Target, nucleotide-binding protein A2cp1_0112 from Anaeromyxobacter dehalogenans: MPSFDVVSEVDLMEVENAFNQARKEIAQRFDFKGTHTELERDKEQNVLIRAGSEGRAEAALQVLMEKLAKRGVALESLDPQKLEPASGGHVRQLVKLKRGLKIEDARKIVAKVKESGIKVQAAIQGEAVRVTGKKRDDLQAAIHAIRAAAFPIPLQFQNFRD

Starting antibody Fv: VH: QVQLVQSGAEVKKPGASVKVSCKASGYPFEFFFMHWVRQAPGQGLEWMGRILPAFGKTKYAPRLQDRVTMTRDTSTSTVYMELSSLRSEDTAVYYCARLTIDGPSEENLRAYWGQGTTVTVSS VL: DVVMTQSPLSLPVTLGQPASISCKSSQSVQDVDGDNFLNWFQQRPGQSPRRLIYKASNRDSGVPDRFSGSGSGTDFTLKISRVEAEDVGVYYCMQVLSTPYTFGQGTRLEIK

Structure prediction before any mutation:
Amino acid sequence: MPSFDVVSEVDLMEVENAFNQARKEIAQRFDFKGTHTELERDKEQNVLIRAGSEGRAEAALQVLMEKLAKRGVALESLDPQKLEPASGGHVRQLVKLKRGLKIEDARKIVAKVKESGIKVQAAIQGEAVRVTGKKRDDLQAAIHAIRAAAFPIPLQFQNFRD
Amino acid sequence: QVQLVQSGAEVKKPGASVKVSCKASGYPFEFFFMHWVRQAPGQGLEWMGRILPAFGKTKYAPRLQDRVTMTRDTSTSTVYMELSSLRSEDTAVYYCARLTIDGPSEENLRAYWGQGTTVTVSS
Amino acid sequence: DVVMTQSPLSLPVTLGQPASISCKSSQSVQDVDGDNFLNWFQQRPGQSPRRLIYKASNRDSGVPDRFSGSGSGTDFTLKISRVEAEDVGVYYCMQVLSTPYTFGQGTRLEIK
């Protein structure tokens, strides 16, 4: 039976490239020079912003977003957390990467497909949702319905099968 | 060039809500904070809050946070400010503004204001 | 909240003479890197505000060089070296170090 997968993938190589470009710009740009503005990666592939003030952290985030967008990384893949105090009067902000469909998001996609009344079956498979149907037109209608729902996460449609 | 164009004047009754729009053009809208600032007749400026359009993340002035909601539509490059449970003291001109203080260029650093939207709350 | 106090609140000036506006904050608006998060705005009659100065001393693009900002920590000054007729309006300082961001009460500049 025809099928496709709904996934939420992030190109981690492009994220690393954008991160390195952002770090380089922050290290060299006149308005950051001599400040304590830094970007780090953590074990979870998130980005940690360290800065001397809330305004400086915002500026660093803007640099990061700009580099990510230029490299084709959807900004919906990012989830900036609340700014928090850090030692020495600094602030820090964790920017999480959203990747893979969490069970909660997968359930919402399945529910949306079911609500649509389109003649397809949607099932959670690991970090993806598989949509199966008899007709290609029904699969395309399901894609349209999922896009129209405007989920706040980046979605890709792949692994098309006959 | 950069423009911030706001919706037209509104007259509201106490207890109603108002939603003011601000359409941005001429720059990469999603990457810049948009601020909302209001000015009551004959009075000074009051910061209401800000939104980062890429994520829809907001920060509101504590005095208003129970009544103000800021949203955006990235497909139209538009931010919205909604103020609920209106009172006569909410009569003001409402401005959206881009107020960047750090950036790689004069254009990224330049501040821009909308033309203002007059909201009148009267019985 | 950081309270911003401007003085004077009313400033009559003779054309061509200098003007000076003080802005004091209830706590430091300087960050750990030594940058002062203090902006200055001008609002001409019937117009939207216009930023003149960002981070205490940096002139915005297109702002005449007769405007200058100075100060640090809690004590800031906006100077106009020679007042022109077009300078009539209300001037506001604003701290942008920490939310909620706050403005001074405004200083009305008028020509004598």

The site centred on a target helix carrying Glu54, Arg56, Glu58, Ala59, Gln62, Met65 and Glu66. Around it lay the loop containing Arg29, Asp31 and His36, and a nonpolar patch at Leu75, Leu78 and Pro80. Binder residues are marked VH or VL, and numbering is sequential along each chain. All structures and binding effects here were computed, and only experiments could confirm them.

Step 1 changed VL Asp33 to Lys. In CDR-L1 of the starting design, the aspartate rested against target Thr35 and hydrogen-bonded to both the backbone and side chain of His36. The mutation was expected to hurt and was dropped. The lysine variant could not be placed reliably, but a side chain that donates hydrogen bonds was probably a poor substitute for one that accepts them.

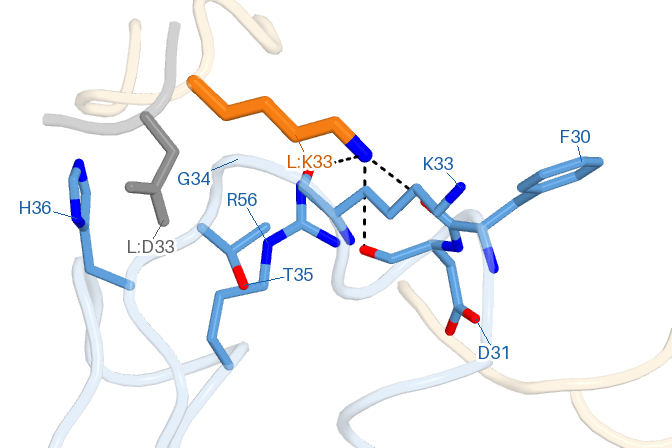
VL Asp33 (gray) to Lys (orange), with target residues including Thr35, His36 and Arg56 in blue. Dashes in these pictures mark polar contacts in a single prediction; the text goes by what most predictions agree on, which may be fewer bonds.

Step 2 lengthened VH Asp102 to Glu in CDR-H3. The aspartate formed a salt bridge with target Arg56 and touched Ala59, while sitting near the like charge of target Asp31. By the score the two designs were about level, so the start remained the running best. Glutamate added packing against Arg56 but kept both the salt bridge and the unfavorable acidic neighbor, which likely left the balance unchanged.

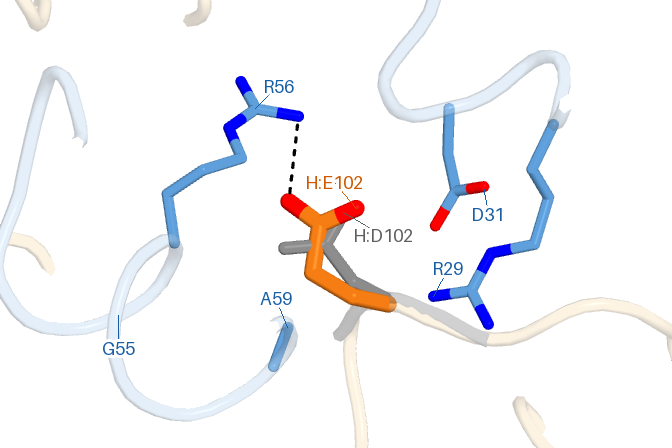
VH Asp102 to Glu, with target Asp31, Arg56 and Ala59.

In step 3, VH Phe31 went to Asp. This CDR-H1 residue lay against target Met65, Glu66, Ala69 and Leu75, and its backbone hydrogen-bonded to Gln62. The variant was far inferior by the score and was discarded. No dependable model of its contacts emerged. Plausibly, it lost nonpolar packing while bringing a negative charge close to target Glu66.

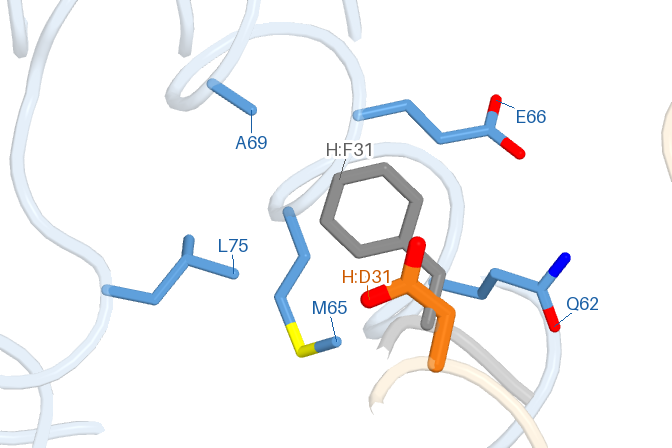
VH Phe31 to Asp, with target Gln62, Met65, Glu66, Ala69 and Leu75.

Step 4 combined VH Phe31 to Leu with VH Asn108 to Arg. The phenylalanine covered the patch around target Met65, whereas the asparagine, in CDR-H3, had no lasting contact with the target. The pair was expected to help, and this design became the running best.

VH Leu31 still packed against target Met65 and Glu66, and VH Arg108 formed salt bridges with target Glu25 and Glu66, though near the positive Arg29. Elsewhere, VH Phe32 met target Gln62 and VH Lys57 met Pro80, while VH Phe55, Gly103 and Pro104 lost their respective contacts with target Leu75, Asp31 and Arg29. The new charge pairing may have supplied the gain while leucine preserved enough packing, but neither mutation was tested alone.

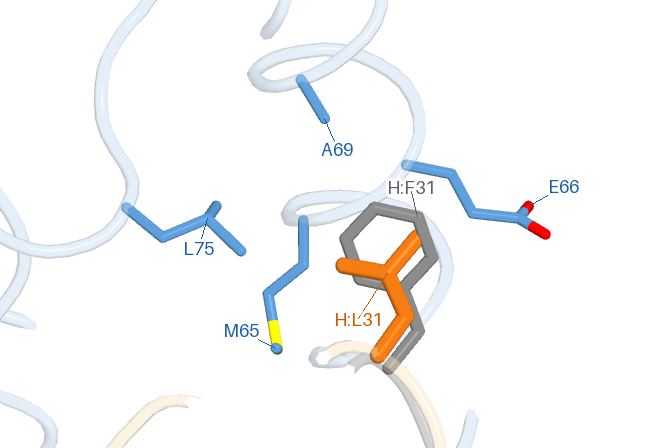
VH Phe31 to Leu, with target Met65, Glu66, Ala69 and Leu75.

Step 5 paired VH Lys57 to Val with VL Val32 to Tyr. The CDR-H2 lysine made a salt bridge with target Asp79 and held Pro80 through packing and a hydrogen bond to its backbone. The CDR-L1 valine nestled against target Gly52, Gly89 and His90. This variant was inferior to the running best by the score and was not kept. VH Val57 had no steady partner, while VL Tyr32 touched target His36, Gly52 and His90 and made a backbone hydrogen bond with Gly52. Losing the lysine's interactions was a likely cost, although the bulkier tyrosine could also have contributed.

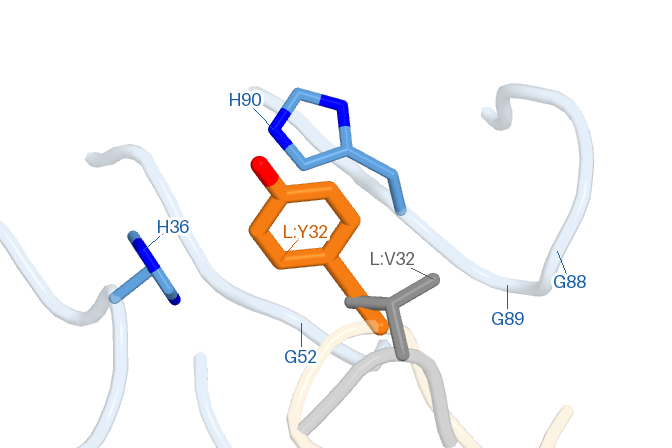
VL Val32 to Tyr, with target His36, Gly52, Gly89 and His90.

Step 6 took VH Arg50 to Pro in CDR-H2, where the arginine formed salt bridges with target Glu54 and Glu58. The change was expected to hurt greatly, and arginine stayed. The modelled complex was too uncertain to read contacts from. Proline could offer nothing to either carboxylate, and it may also have distorted the strand supporting the loop.

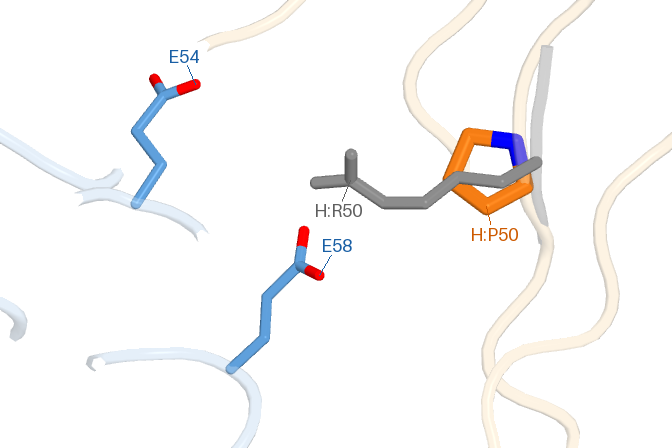
VH Arg50 to Pro, with target Glu54 and Glu58.

Step 7 made two mutations, VH Pro104 to Asn and VL Leu97 to Asp. In the running best, the CDR-H3 proline leaned on target Phe30 and Asp31, and the CDR-L3 leucine only grazed target Ser53 and Glu54. By the score the combination was inferior, so it was set aside. VH Asn104 hydrogen-bonded to target Glu25 and touched Arg29, while VL Asp97 remained at the fringe of the site. VH Ile101 gained contact with target Gly55, and VH Leu31 lost contact with Glu66. An acid near target Glu54 may have been unfavorable, but this step could not separate the two mutations.

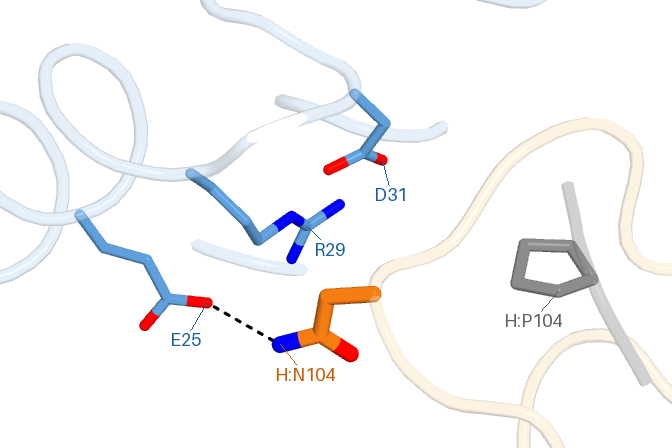
VH Pro104 to Asn, with the old binder laid onto the new pose beside target Glu25, Arg29 and Asp31.

Step 8 changed VH Arg50 to His, again replacing the partner of target Glu54 and Glu58. This was expected to make little difference, and the running best stood. Histidine hydrogen-bonded to Glu58, and VH Ala54 picked up contact with target Leu75. Together with the proline result, this suggested that the salt bridges were dispensable if a polar contact and an ordinary backbone remained.

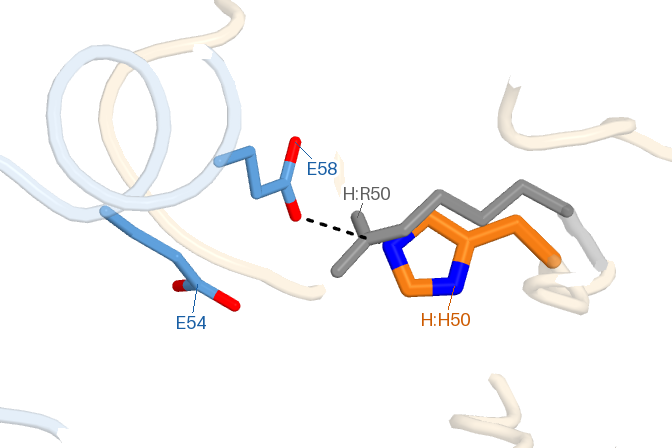
VH Arg50 to His, with target Glu54 and Glu58.

In step 9, VH Leu109 went to Ile, at a CDR-H3 position that only brushed target Arg29 and Gln62. The variant was superior by the score and became the running best. Isoleucine itself had no persistent target contact, so direct interactions did not explain the result. Around it, the backbones of VH Leu31 and Gly103 regained hydrogen bonds to target Gln62 and Asp31, respectively, and VH Asp102 again touched Ala59. Meanwhile VH Phe32 drew away from target Gln62, and the salt bridges from VH Lys57 to Asp79 and VH Arg108 to Glu25 were lost. The beta-branched side chain may have acted indirectly, by reseating the loop.

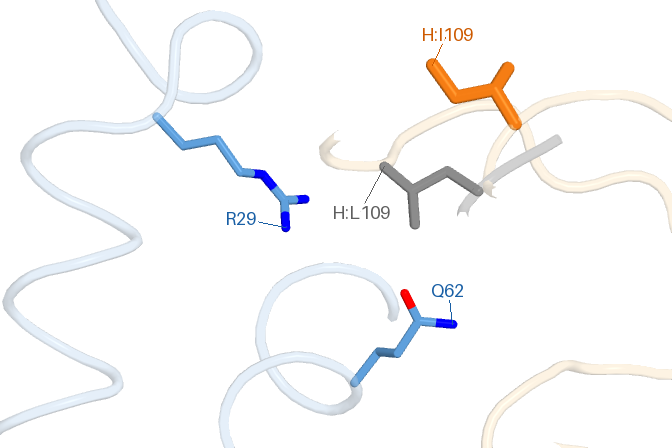
VH Leu109 to Ile, with target Arg29 and Gln62.

Step 10 changed VH Asp102 to Phe. The aspartate still paired with target Arg56, touched Ala59 and lay close to target Asp31. This mutation was expected to help and was carried forward. The ring spread over target Gly55, Arg56 and Ala59, where the small glycine and alanine leave the helix surface accessible. Added packing and relief from charge repulsion apparently outweighed the lost salt bridge, consistent with glutamate having brought no gain.

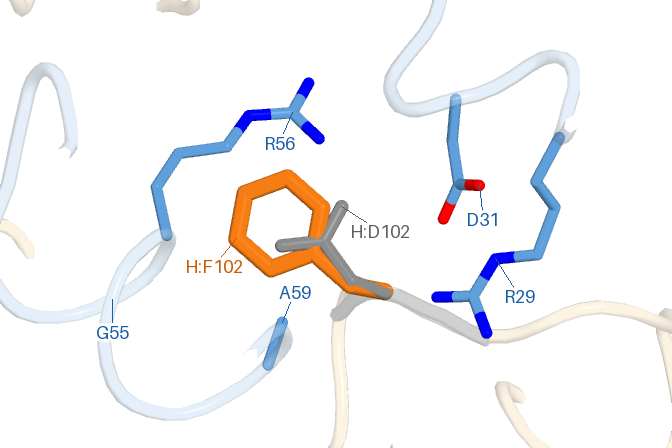
VH Asp102 to Phe, with target Asp31, Gly55, Arg56 and Ala59.

Step 11 took VH Phe32 to Val in CDR-H1, where the ring made only glancing contact with target Gln62. The score was essentially unchanged, and phenylalanine was retained. Valine was just as marginal a partner for Gln62. VL Asp33 gained packing against target His36 while VH Leu31 lost its backbone hydrogen bond to Gln62, changes that may have offset each other.

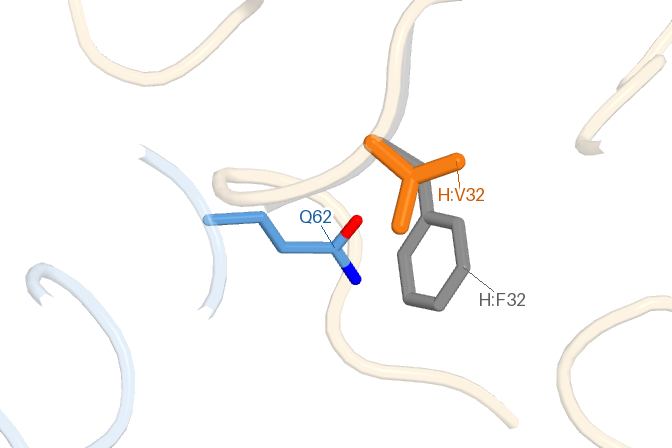
VH Phe32 to Val, with target Gln62.

Step 12 tested VH Pro104 to Asn alone, with the proline now resting against target Arg29. It was expected neither to help nor to hurt and was not adopted. Asparagine lay against Arg29 too, seemingly an adequate substitute. That cast suspicion on VL Asp97 in step 7, although the surrounding design had changed in between.

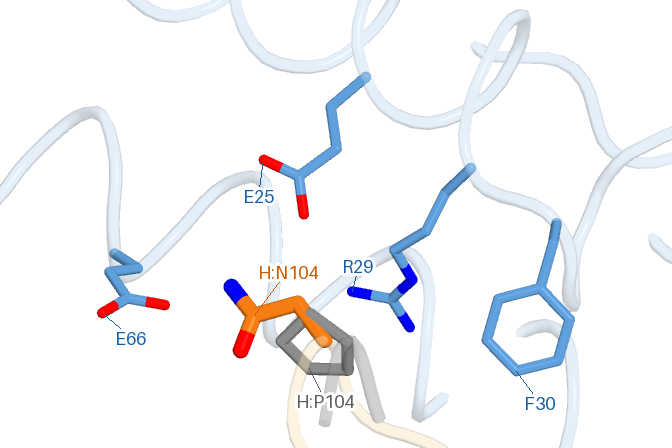
VH Pro104 to Asn, with target Glu25, Arg29, Phe30 and Glu66.

Step 13 changed VH Phe32 to Thr, replacing the ring that skimmed target Gln62. The variant scored on a par with the running best, which stayed in place. Threonine scarcely reached Gln62, and VH Leu31 again lost its backbone hydrogen bond there. Aromatic, aliphatic and polar side chains probably fared alike because this position contributed little direct contact.

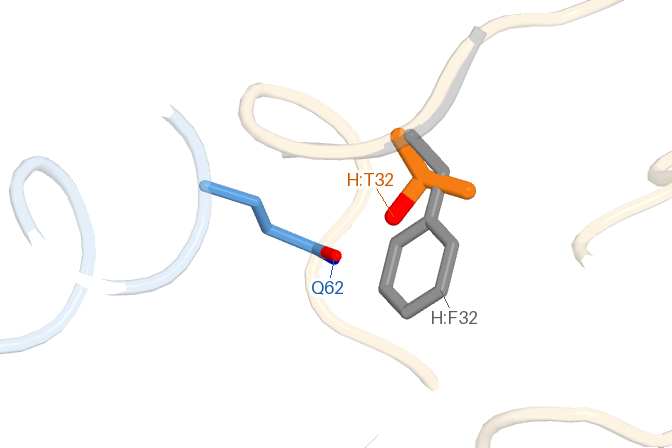
VH Phe32 to Thr, with target Gln62.

In step 14, VL Leu97 went to Phe. The leucine lightly touched target Ser53 and Glu54. No appreciable effect was expected from the swap, and leucine was kept. The ring only grazed Glu54, so its extra bulk apparently found little surface to cover.

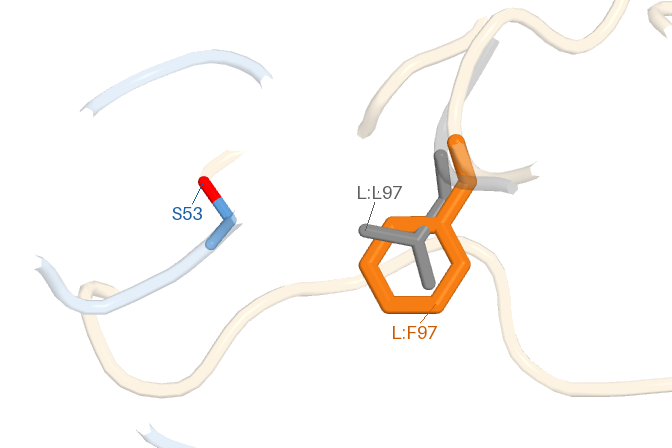
VL Leu97 to Phe, with target Ser53.

The best design overall came from step 10: VH: QVQLVQSGAEVKKPGASVKVSCKASGYPFELFFMHWVRQAPGQGLEWMGRILPAFGKTKYAPRLQDRVTMTRDTSTSTVYMELSSLRSEDTAVYYCARLTIFGPSEERIRAYWGQGTTVTVSS VL: DVVMTQSPLSLPVTLGQPASISCKSSQSVQDVDGDNFLNWFQQRPGQSPRRLIYKASNRDSGVPDRFSGSGSGTDFTLKISRVEAEDVGVYYCMQVLSTPYTFGQGTRLEIK

It carried VH Phe31 to Leu, Asp102 to Phe, Asn108 to Arg and Leu109 to Ile, with VL unchanged. It was far superior to the start by the score, and its interface was predicted with confidence.

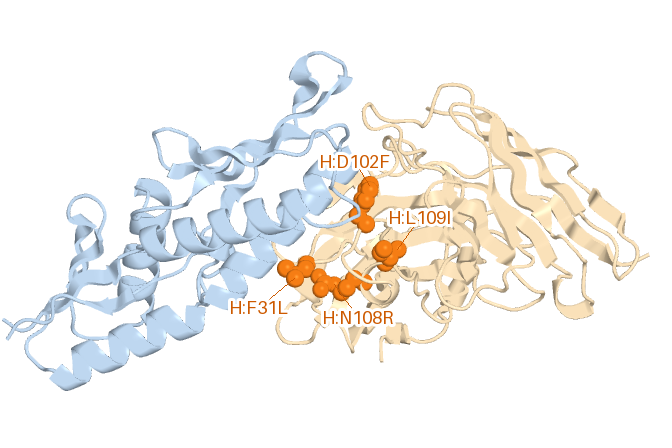
The final complex, with the target pale blue, the binder pale orange and the side chains that differ from the start as orange spheres.

Against this target, the predictions favored nonpolar packing along the helix, bordered by polar partners for its acids. That meant a hydrophobic residue at VH 31 against target Met65, alongside VH Phe55, and an aromatic ring in preference to an acid at VH 102 over target Gly55, Arg56 and Ala59. Arginine or histidine at VH 50 suited target Glu58. VH Arg108, facing target Glu66, was favored together with VH Leu31, and isoleucine was preferred at VH 109 despite lacking steady contact. In the light chain, VL Asp33 held target His36, and the unvaried VL Asp35 paired with Arg56. VH 32 and VH 104 tolerated the single substitutions tried. The predictions argued most strongly against aspartate at VH 31 and proline at VH 50, and also against lysine at VL 33, VH Val57 combined with VL Tyr32, and VH Asn104 combined with VL Asp97.